# Editing a minibinder against a FAS1-like dehydratase domain

Our target is a FAS1-like dehydratase domain-containing protein from Chloroflexota.

Target sequence: MNIKYAKKELDREYYSGPFLITEKLIAQFKNLNITKNQSSIFDNNVSSAEICNLFMPSLHKPDIKIEFGNLVFFAGQTMDLLSDVSSGDTLTASTKLSNVYSKTGRSGKMVFIEWKIIFKNQKNEYVSKIKESFVRIET

Starting binder: MKKFRVEAFREAIVDKETGEILEEPRLLETLEVLVTKEEAFKLAFEVWGKYKDLDGYVYVHHYKVDE

Structure prediction before any mutation:
Amino acid sequence: MNIKYAKKELDREYYSGPFLITEKLIAQFKNLNITKNQSSIFDNNVSSAEICNLFMPSLHKPDIKIEFGNLVFFAGQTMDLLSDVSSGDTLTASTKLSNVYSKTGRSGKMVFIEWKIIFKNQKNEYVSKIKESFVRIET
Amino acid sequence: MKKFRVEAFREAIVDKETGEILEEPRLLETLEVLVTKEEAFKLAFEVWGKYKDLDGYVYVHHYKVDE
Repeated sequence: MNIKYAKKELDREYYSGPFLITEKLIAQFKNLNITKNQSSIFDNNVSSAEICNLFMPSLHKPDIKIEFGNLVFFAGQTMDLLSDVSSGDTLTASTKLSNVYSKTGRSGKMVFIEWKIIFKNQKNEYVSKIKESFVRIET
Repeated sequence: MKKFRVEAFREAIVDKETGEILEEPRLLETLEVLVTKEEAFKLAFEVWGKYKDLDGYVYVHHYKVDE
């Protein structure tokens, strides 16, 4: 199906940061994870690279002018955790639109928007790679 | 060399105890420069350094623009 959107944005990179990692920020992140990770049978050892989730709202996602849907929902996230994060680290992110596609489900047509995010540290090492998806529907 | 936009941003300042928004989020500066990708990264860091001592969390976007 042909979805109308600003196709020039596909694979175009947007950079954000620096994001300075402080002891305060790490403490806030750990506090949030203890609250959320209440069902695990394993030790509560969350990778320090998951701190990158705190910066997801600060990333630049351009308006791609999708001509479909009046409601937008978060559709999921996958995350590759590649390096640890410590106080004093400075992270940078690249964000890009990686895919726009449609599916038809029980509720009708859905259009999915996928973003790829890569966080790197000050040594240019990969910290995390994130795929984030949103779905648009019409009511 | 390509044209890059660099935008400096400060997040909202929120009262830690009450949750009240004390200052709204704001765009601090926008620049457009003709530079290499490496120079754009350096400029983004320099712009961040200009504002990093403000109250509130400061970050910078940079990206290529057409023309």

Every structure and binding effect we discuss is a computational prediction, not a laboratory measurement.

## Leucine in place of Tyr57

Versus the running best, for now our starting binder, this mutant is probably the stronger binder. In a binder loop, Tyr57 only grazes the target's Phe19 and Phe55, and leucine just brushes its Ser58. Such faint contacts don't explain the gain, but we keep the leucine.

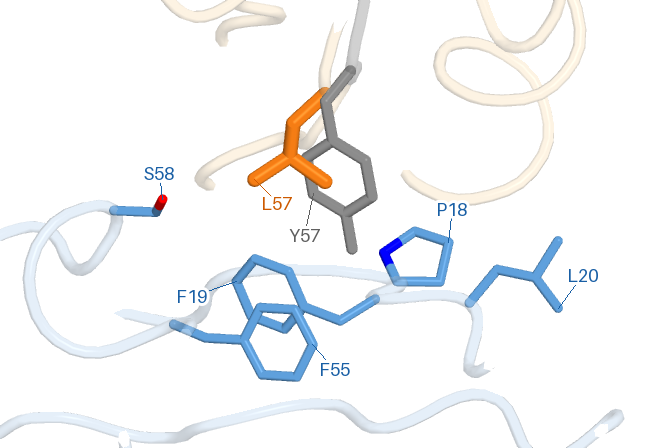
Leucine (orange) in place of the binder's Tyr57 (gray), with target residues in blue, including Phe19, Phe55 and Ser58. Here and below, any dashes link polar atoms that lie close in one sampled model; a bond that most other predictions lack is treated as absent in the text.

## Aspartate in place of Glu11, threonine in place of Val60

Next to the running best, this mutant is predicted to bind better. Loop residue 11 still hydrogen-bonds to the target's Ser58. On the binder's third strand, threonine preserves valine's backbone pairing with target Gly17 and adds a hydrogen bond to that residue's backbone. Threonine has valine's strand-friendly branching plus a hydroxyl, which may help. The binder's Leu57 also settles against target Phe55. We can't divide the credit, and both edits go forward.

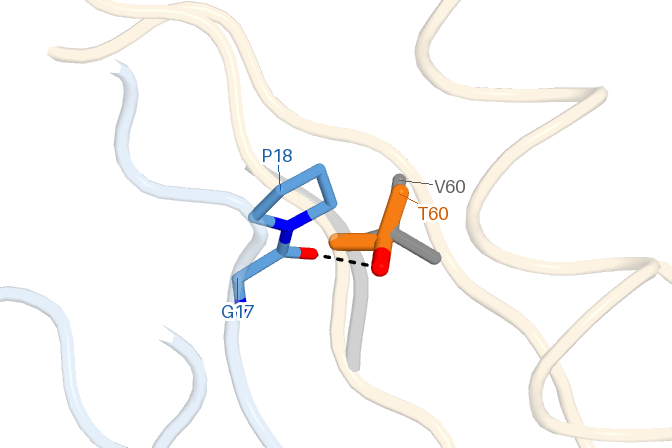
Threonine in place of Val60, beside the target's Gly17 and Pro18.

## Glutamate in place of Phe45, asparagine in place of Val65, threonine in place of Asp66

Here, predicted binding suffers badly, and no reliable pose emerges. In the running best, Phe45 on the first helix rests against the target's Pro18 and Thr92, Val65 skims its Arg12, and Asp66 forms salt bridges with its Lys8 and Arg12. Putting charge on a greasy contact while removing it from a salt bridge could hurt at both sites.

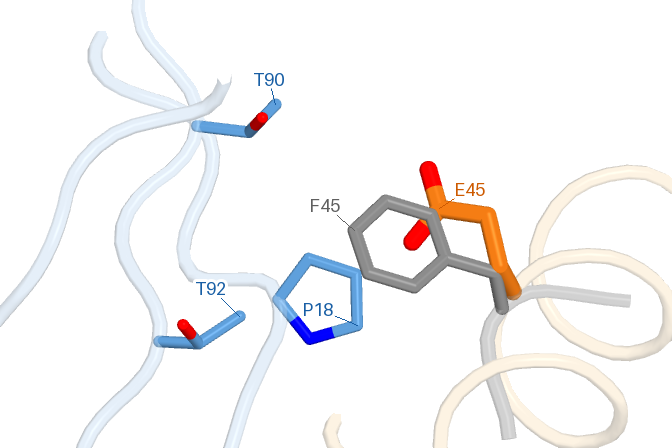
Glutamate in place of Phe45, laid onto the earlier pose near target Pro18 and Thr92.

## Tryptophan in place of Tyr59

This mutant is expected to underperform the running best. Like tyrosine, tryptophan on the third strand lies against the target's Gly17, Phe19 and Ser58, and it adds a hydrogen bond to the Ser58 backbone. But the binder's His61 rearranges its contacts, and its Asp11 loses the bond to Ser58. Perhaps the larger ring disturbs its neighbors.

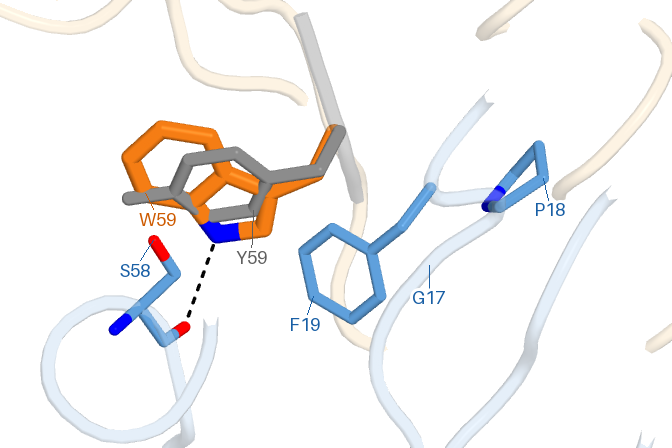
Tryptophan in place of Tyr59, with the target's Gly17, Phe19 and Ser58.

## Valine in place of Lys64

Under this edit, modelled binding is essentially unaffected. The third strand's Lys64 hydrogen-bonds through its backbone to target Arg12, which valine hardly reaches. The bond from binder Asp11 to target Ser58 goes too, so neither bond seems essential. Lysine stays.

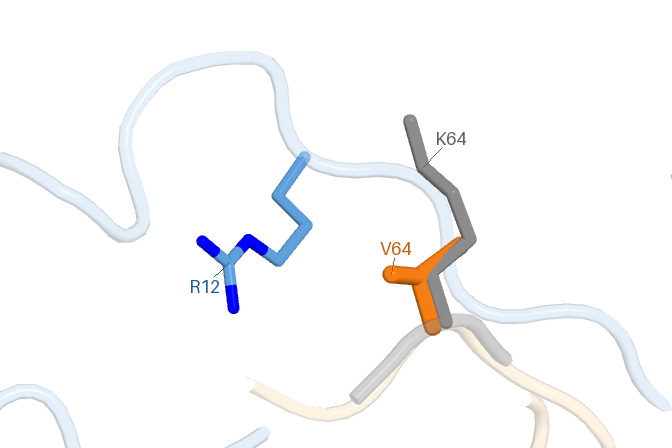
Valine in place of Lys64, next to the target's Arg12.

## Arginine in place of Lys16, glutamate in place of Leu57, phenylalanine in place of Tyr59

Compare predicted binding, and the advantage goes heavily to the running best. Binder loop residue 16 gives up a faint touch on target Gln28. Glutamate abandons leucine's contact with target Phe55, while phenylalanine holds the target's Phe19 and Ser58 but loses Gly17. The binder's Asp11 also releases Ser58. Lost packing is a plausible cause, though we can't single out an edit.

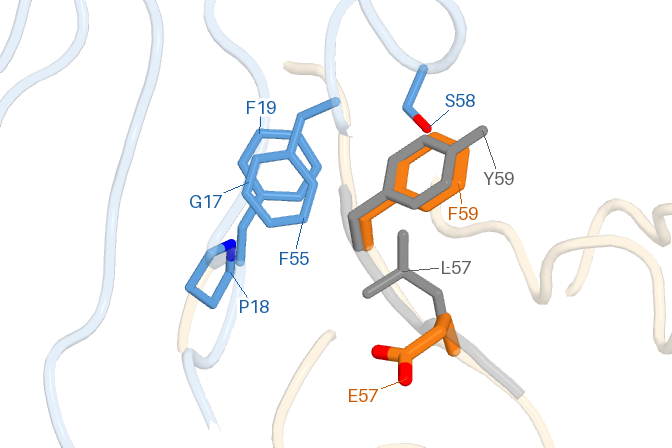
Phenylalanine in place of Tyr59 and glutamate in place of Leu57, near target Gly17, Phe19, Phe55 and Ser58.

## Glutamate in place of Asp11, histidine in place of Val65, tryptophan in place of Asp66

Versus the running best, this mutant is probably a much weaker binder. Glutamate keeps the bond to target Ser58, and histidine loses only a slight touch on target Arg12. In the binder's tail, tryptophan leans against the target's Lys8, Glu9 and Arg12, but the salt bridges are gone. Bulk looks like a poor substitute for negative charge here.

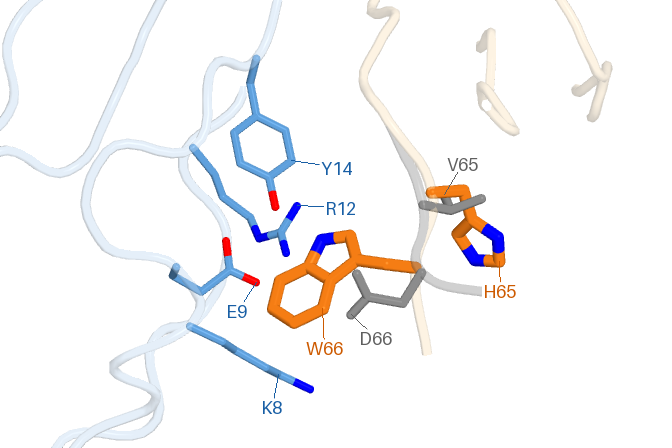
Tryptophan in place of Asp66 and histidine in place of Val65, with target Lys8, Glu9 and Arg12.

## Asparagine in place of Tyr63, alanine in place of Lys64 and of Val65

Next to the running best, computed binding is far worse. On the third strand, Tyr63 nestles against the target's Tyr14 and His60. Asparagine still meets Tyr14, but trades the His60 packing for hydrogen bonds to His60 and the target's Tyr15 backbone. Binder Ala64 retains its backbone bond to target Arg12, Ala65 loses touch, and binder Tyr59 leaves target Gly17. The missing ring may matter, as may alanine's weaker preference for strands.

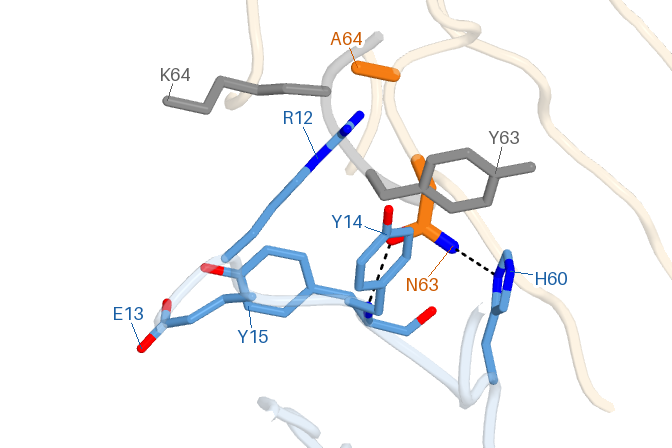
Asparagine in place of Tyr63 and alanine in place of Lys64, near target Arg12, Tyr14, Tyr15 and His60.

## Valine in place of Phe45, alanine in place of Trp48, glutamine in place of His61

With these edits, predicted binding suffers severely, leaving no trustworthy pose. The binder helix normally covers target Pro18 with Phe45 and Trp48, while binder His61 meets the target's Ser16, Ser58 and His60. Aromatic faces pair well with proline rings, and these smaller side chains probably can't supply that cover.

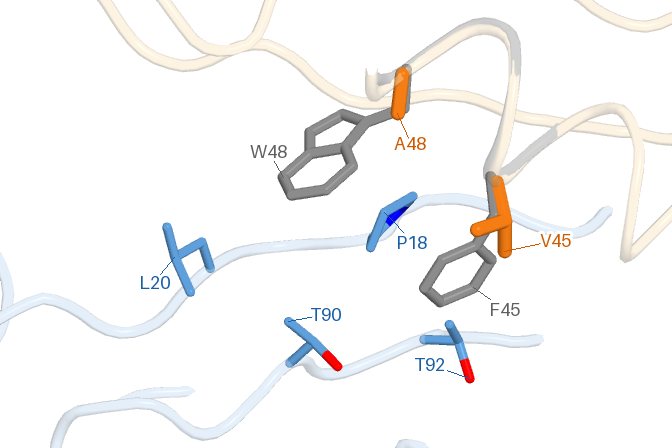
Valine in place of Phe45 and alanine in place of Trp48, laid onto the earlier pose near target Pro18 and Thr92.

## Tryptophan in place of Phe41, glutamine in place of Leu57

This mutant is predicted to underperform the running best. The helix's Phe41 has no lasting contact by this point, whereas tryptophan reaches the target's Tyr15 and Thr92. Glutamine, however, gives up target Phe55 for a glancing touch on Leu20, and binder Asp11 loses its bond to target Ser58. The new packing may not repay the loss of leucine, or may itself be awkward.

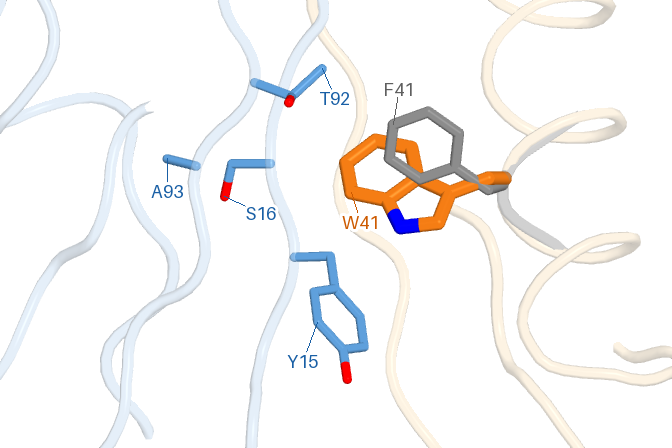
Tryptophan in place of Phe41, with the target's Tyr15 and Thr92.

## Aspartate in place of Tyr63, glutamate in place of Asp66

Under this pair, modelled binding is much worse. Aspartate, like asparagine earlier, touches target Tyr14 and hydrogen-bonds to the target's His60 and Tyr15 backbone. Glutamate keeps the salt bridge to target Arg12 but not Lys8, and binder Asp11 lets go of target Ser58. Again, polar bonds seem not to replace a ring, though the longer acid may share the blame.

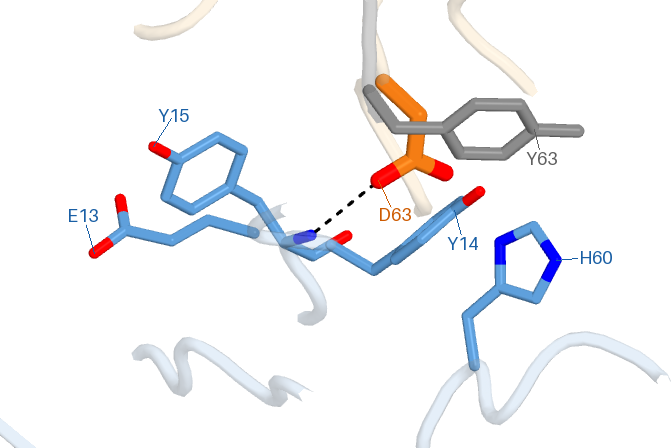
Aspartate in place of Tyr63, among the target's Tyr14, Tyr15 and His60.

## Methionine in place of Tyr59, alanine in place of Val65, serine in place of Asp66

The predicted advantage lies with the running best by a wide margin, and the mutant cannot be placed with confidence. The binder loses the ring that meets target Phe19, the valine that skims target Arg12, and the charge facing target Lys8 and Arg12. Ring and charge are the likelier culprits.

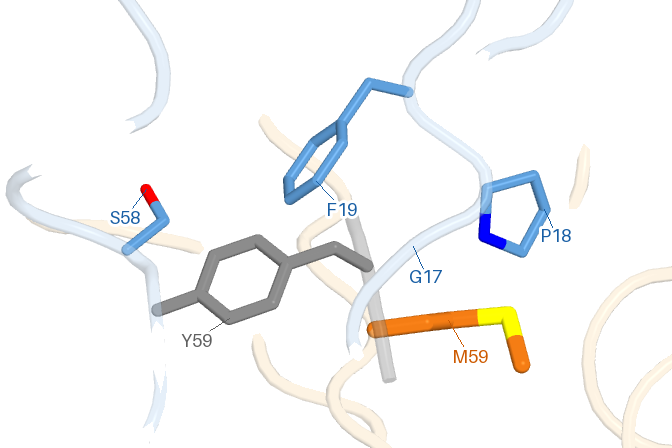
Methionine in place of Tyr59, laid onto the earlier pose near target Gly17, Phe19 and Ser58.

## Asparagine in place of His61

Versus the running best, this mutant is probably about as good a binder. On the third strand, histidine sits against the target's Ser16 and His60 and hydrogen-bonds to its Ser58 backbone. Asparagine keeps the His60 contact and bonds to Ser16 instead, while binder Asp11 releases Ser58. A compact polar group apparently suffices, but histidine stays.

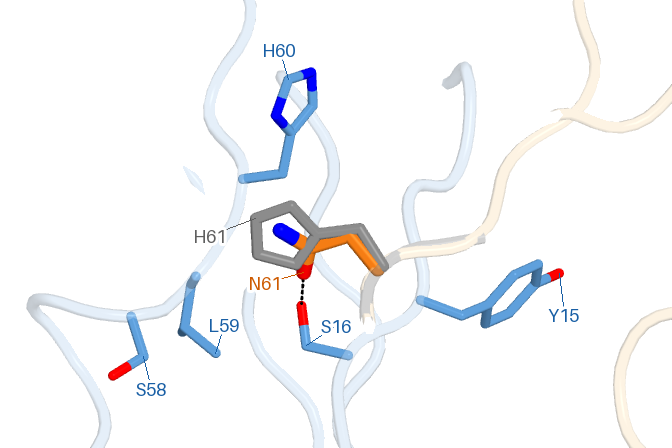
Asparagine in place of His61, with the target's Ser16, Ser58 and His60.

## Phenylalanine in place of His61, glutamate in place of Lys64, alanine in place of Asp66

Next to the running best, this mutant is expected to bind far worse. Phenylalanine presses against the target's Ser16, Ser58, Leu59 and His60 but cannot make histidine's hydrogen bond. Glutamate preserves the backbone bond to target Arg12, alanine forfeits the salt bridges, and binder Leu57 slips off target Phe55. The lost polar interactions probably outweigh the added packing.

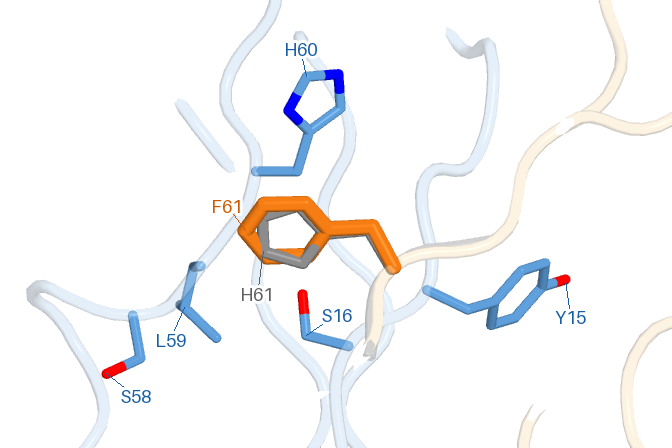
Phenylalanine in place of His61, with target Ser16, Ser58, Leu59 and His60.

## Methionine in place of Pro25, glutamate in place of Phe41, tyrosine in place of His62

With these edits, predicted binding improves. Binder residues 25, in a loop, and 41, in the helix, make no lasting target contact before or after. On the third strand, tyrosine keeps histidine's backbone pairing and side-chain contact with target Tyr15 and extends to Ser16. The broader ring may explain the gain, although it isn't tested alone. The binder's Lys37 loses its salt bridge to target Glu13 and hydrogen bond to Tyr15. All three edits go forward.

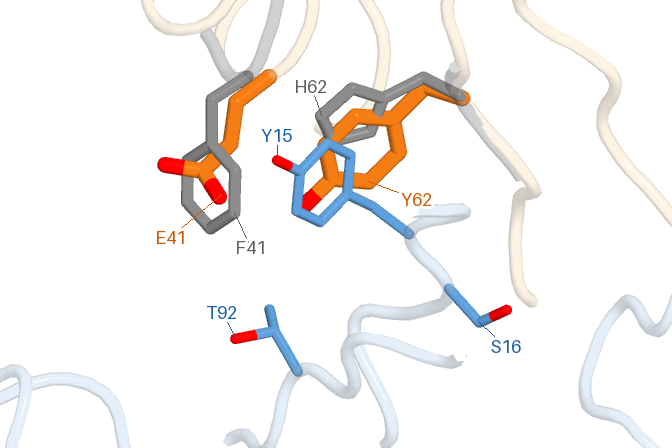
Tyrosine in place of His62 and glutamate in place of Phe41, near target Tyr15, Ser16 and Thr92.

## Arginine in place of Lys37, aspartate in place of Tyr59, serine in place of Tyr62

This mutant falls far short of the running best in predicted binding, with no dependable pose. The binder's Lys37 and Tyr62 ordinarily lie against target Tyr15, and its Tyr59 against target Phe19. Small polar replacements for both tyrosines probably strip away too much packing, and we can't judge arginine separately.

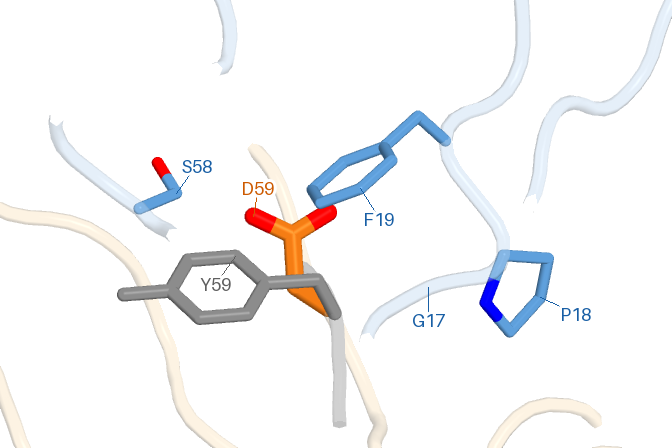
Aspartate in place of Tyr59, laid onto the earlier pose near target Gly17, Phe19 and Ser58.

## Phenylalanine in place of Asp11, tryptophan in place of Tyr59

Under these edits, computed binding is much worse, and the pose is uncertain. The binder's Asp11 now only brushes target Ser58, which its Tyr59 also contacts. Tryptophan was already unfavorable alone, and another bulky ring nearby may crowd the site.

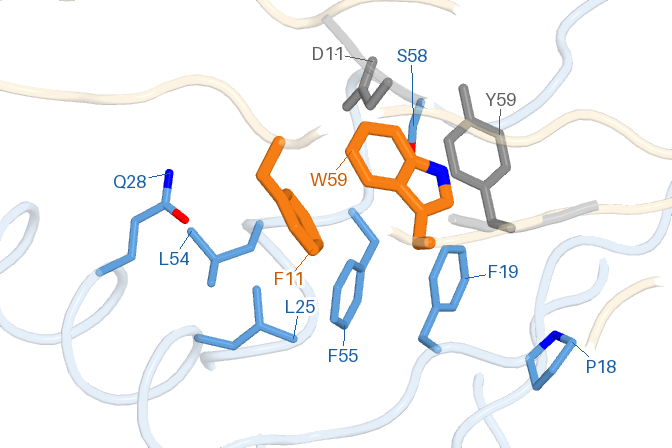
Tryptophan in place of Tyr59 and phenylalanine in place of Asp11, near target Phe19, Phe55 and Ser58.

## What this target wants

Our best design carries Asp11, Met25, Glu41, Leu57, Thr60 and Tyr62. It is predicted to bind far better than the starting binder, through a confidently modelled interface.

Final binder: MKKFRVEAFRDAIVDKETGEILEEMRLLETLEVLVTKEEAEKLAFEVWGKYKDLDGLVYTHYYKVDE

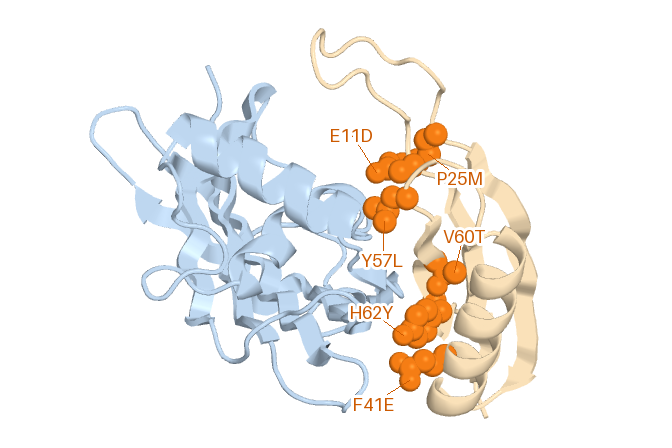
The final complex, with the target pale blue, the binder pale orange and side chains changed from the start as orange spheres.

The predictions favor a binder strand paired with the target's Tyr15 and Gly17, through binder Tyr62 and Thr60. Along it, they favor tyrosine at 59 against target Phe19, a polar histidine or asparagine at 61, and an aromatic ring at 63 against target Tyr14 and His60. Position 64 tolerates valine.

Around that strand, they favor the binder's aromatic Phe45 and Trp48 over target Pro18, its nonpolar Leu57 by target Phe55, and its acidic Asp66 facing target Lys8 and Arg12. Much of this evidence comes from combined edits, so individual roles remain inferences.

They disfavor enlarging binder Tyr59, shrinking the interface rings, making position 57 polar and removing the charge at 66. An added contact, on its own, is no promise of better predicted binding.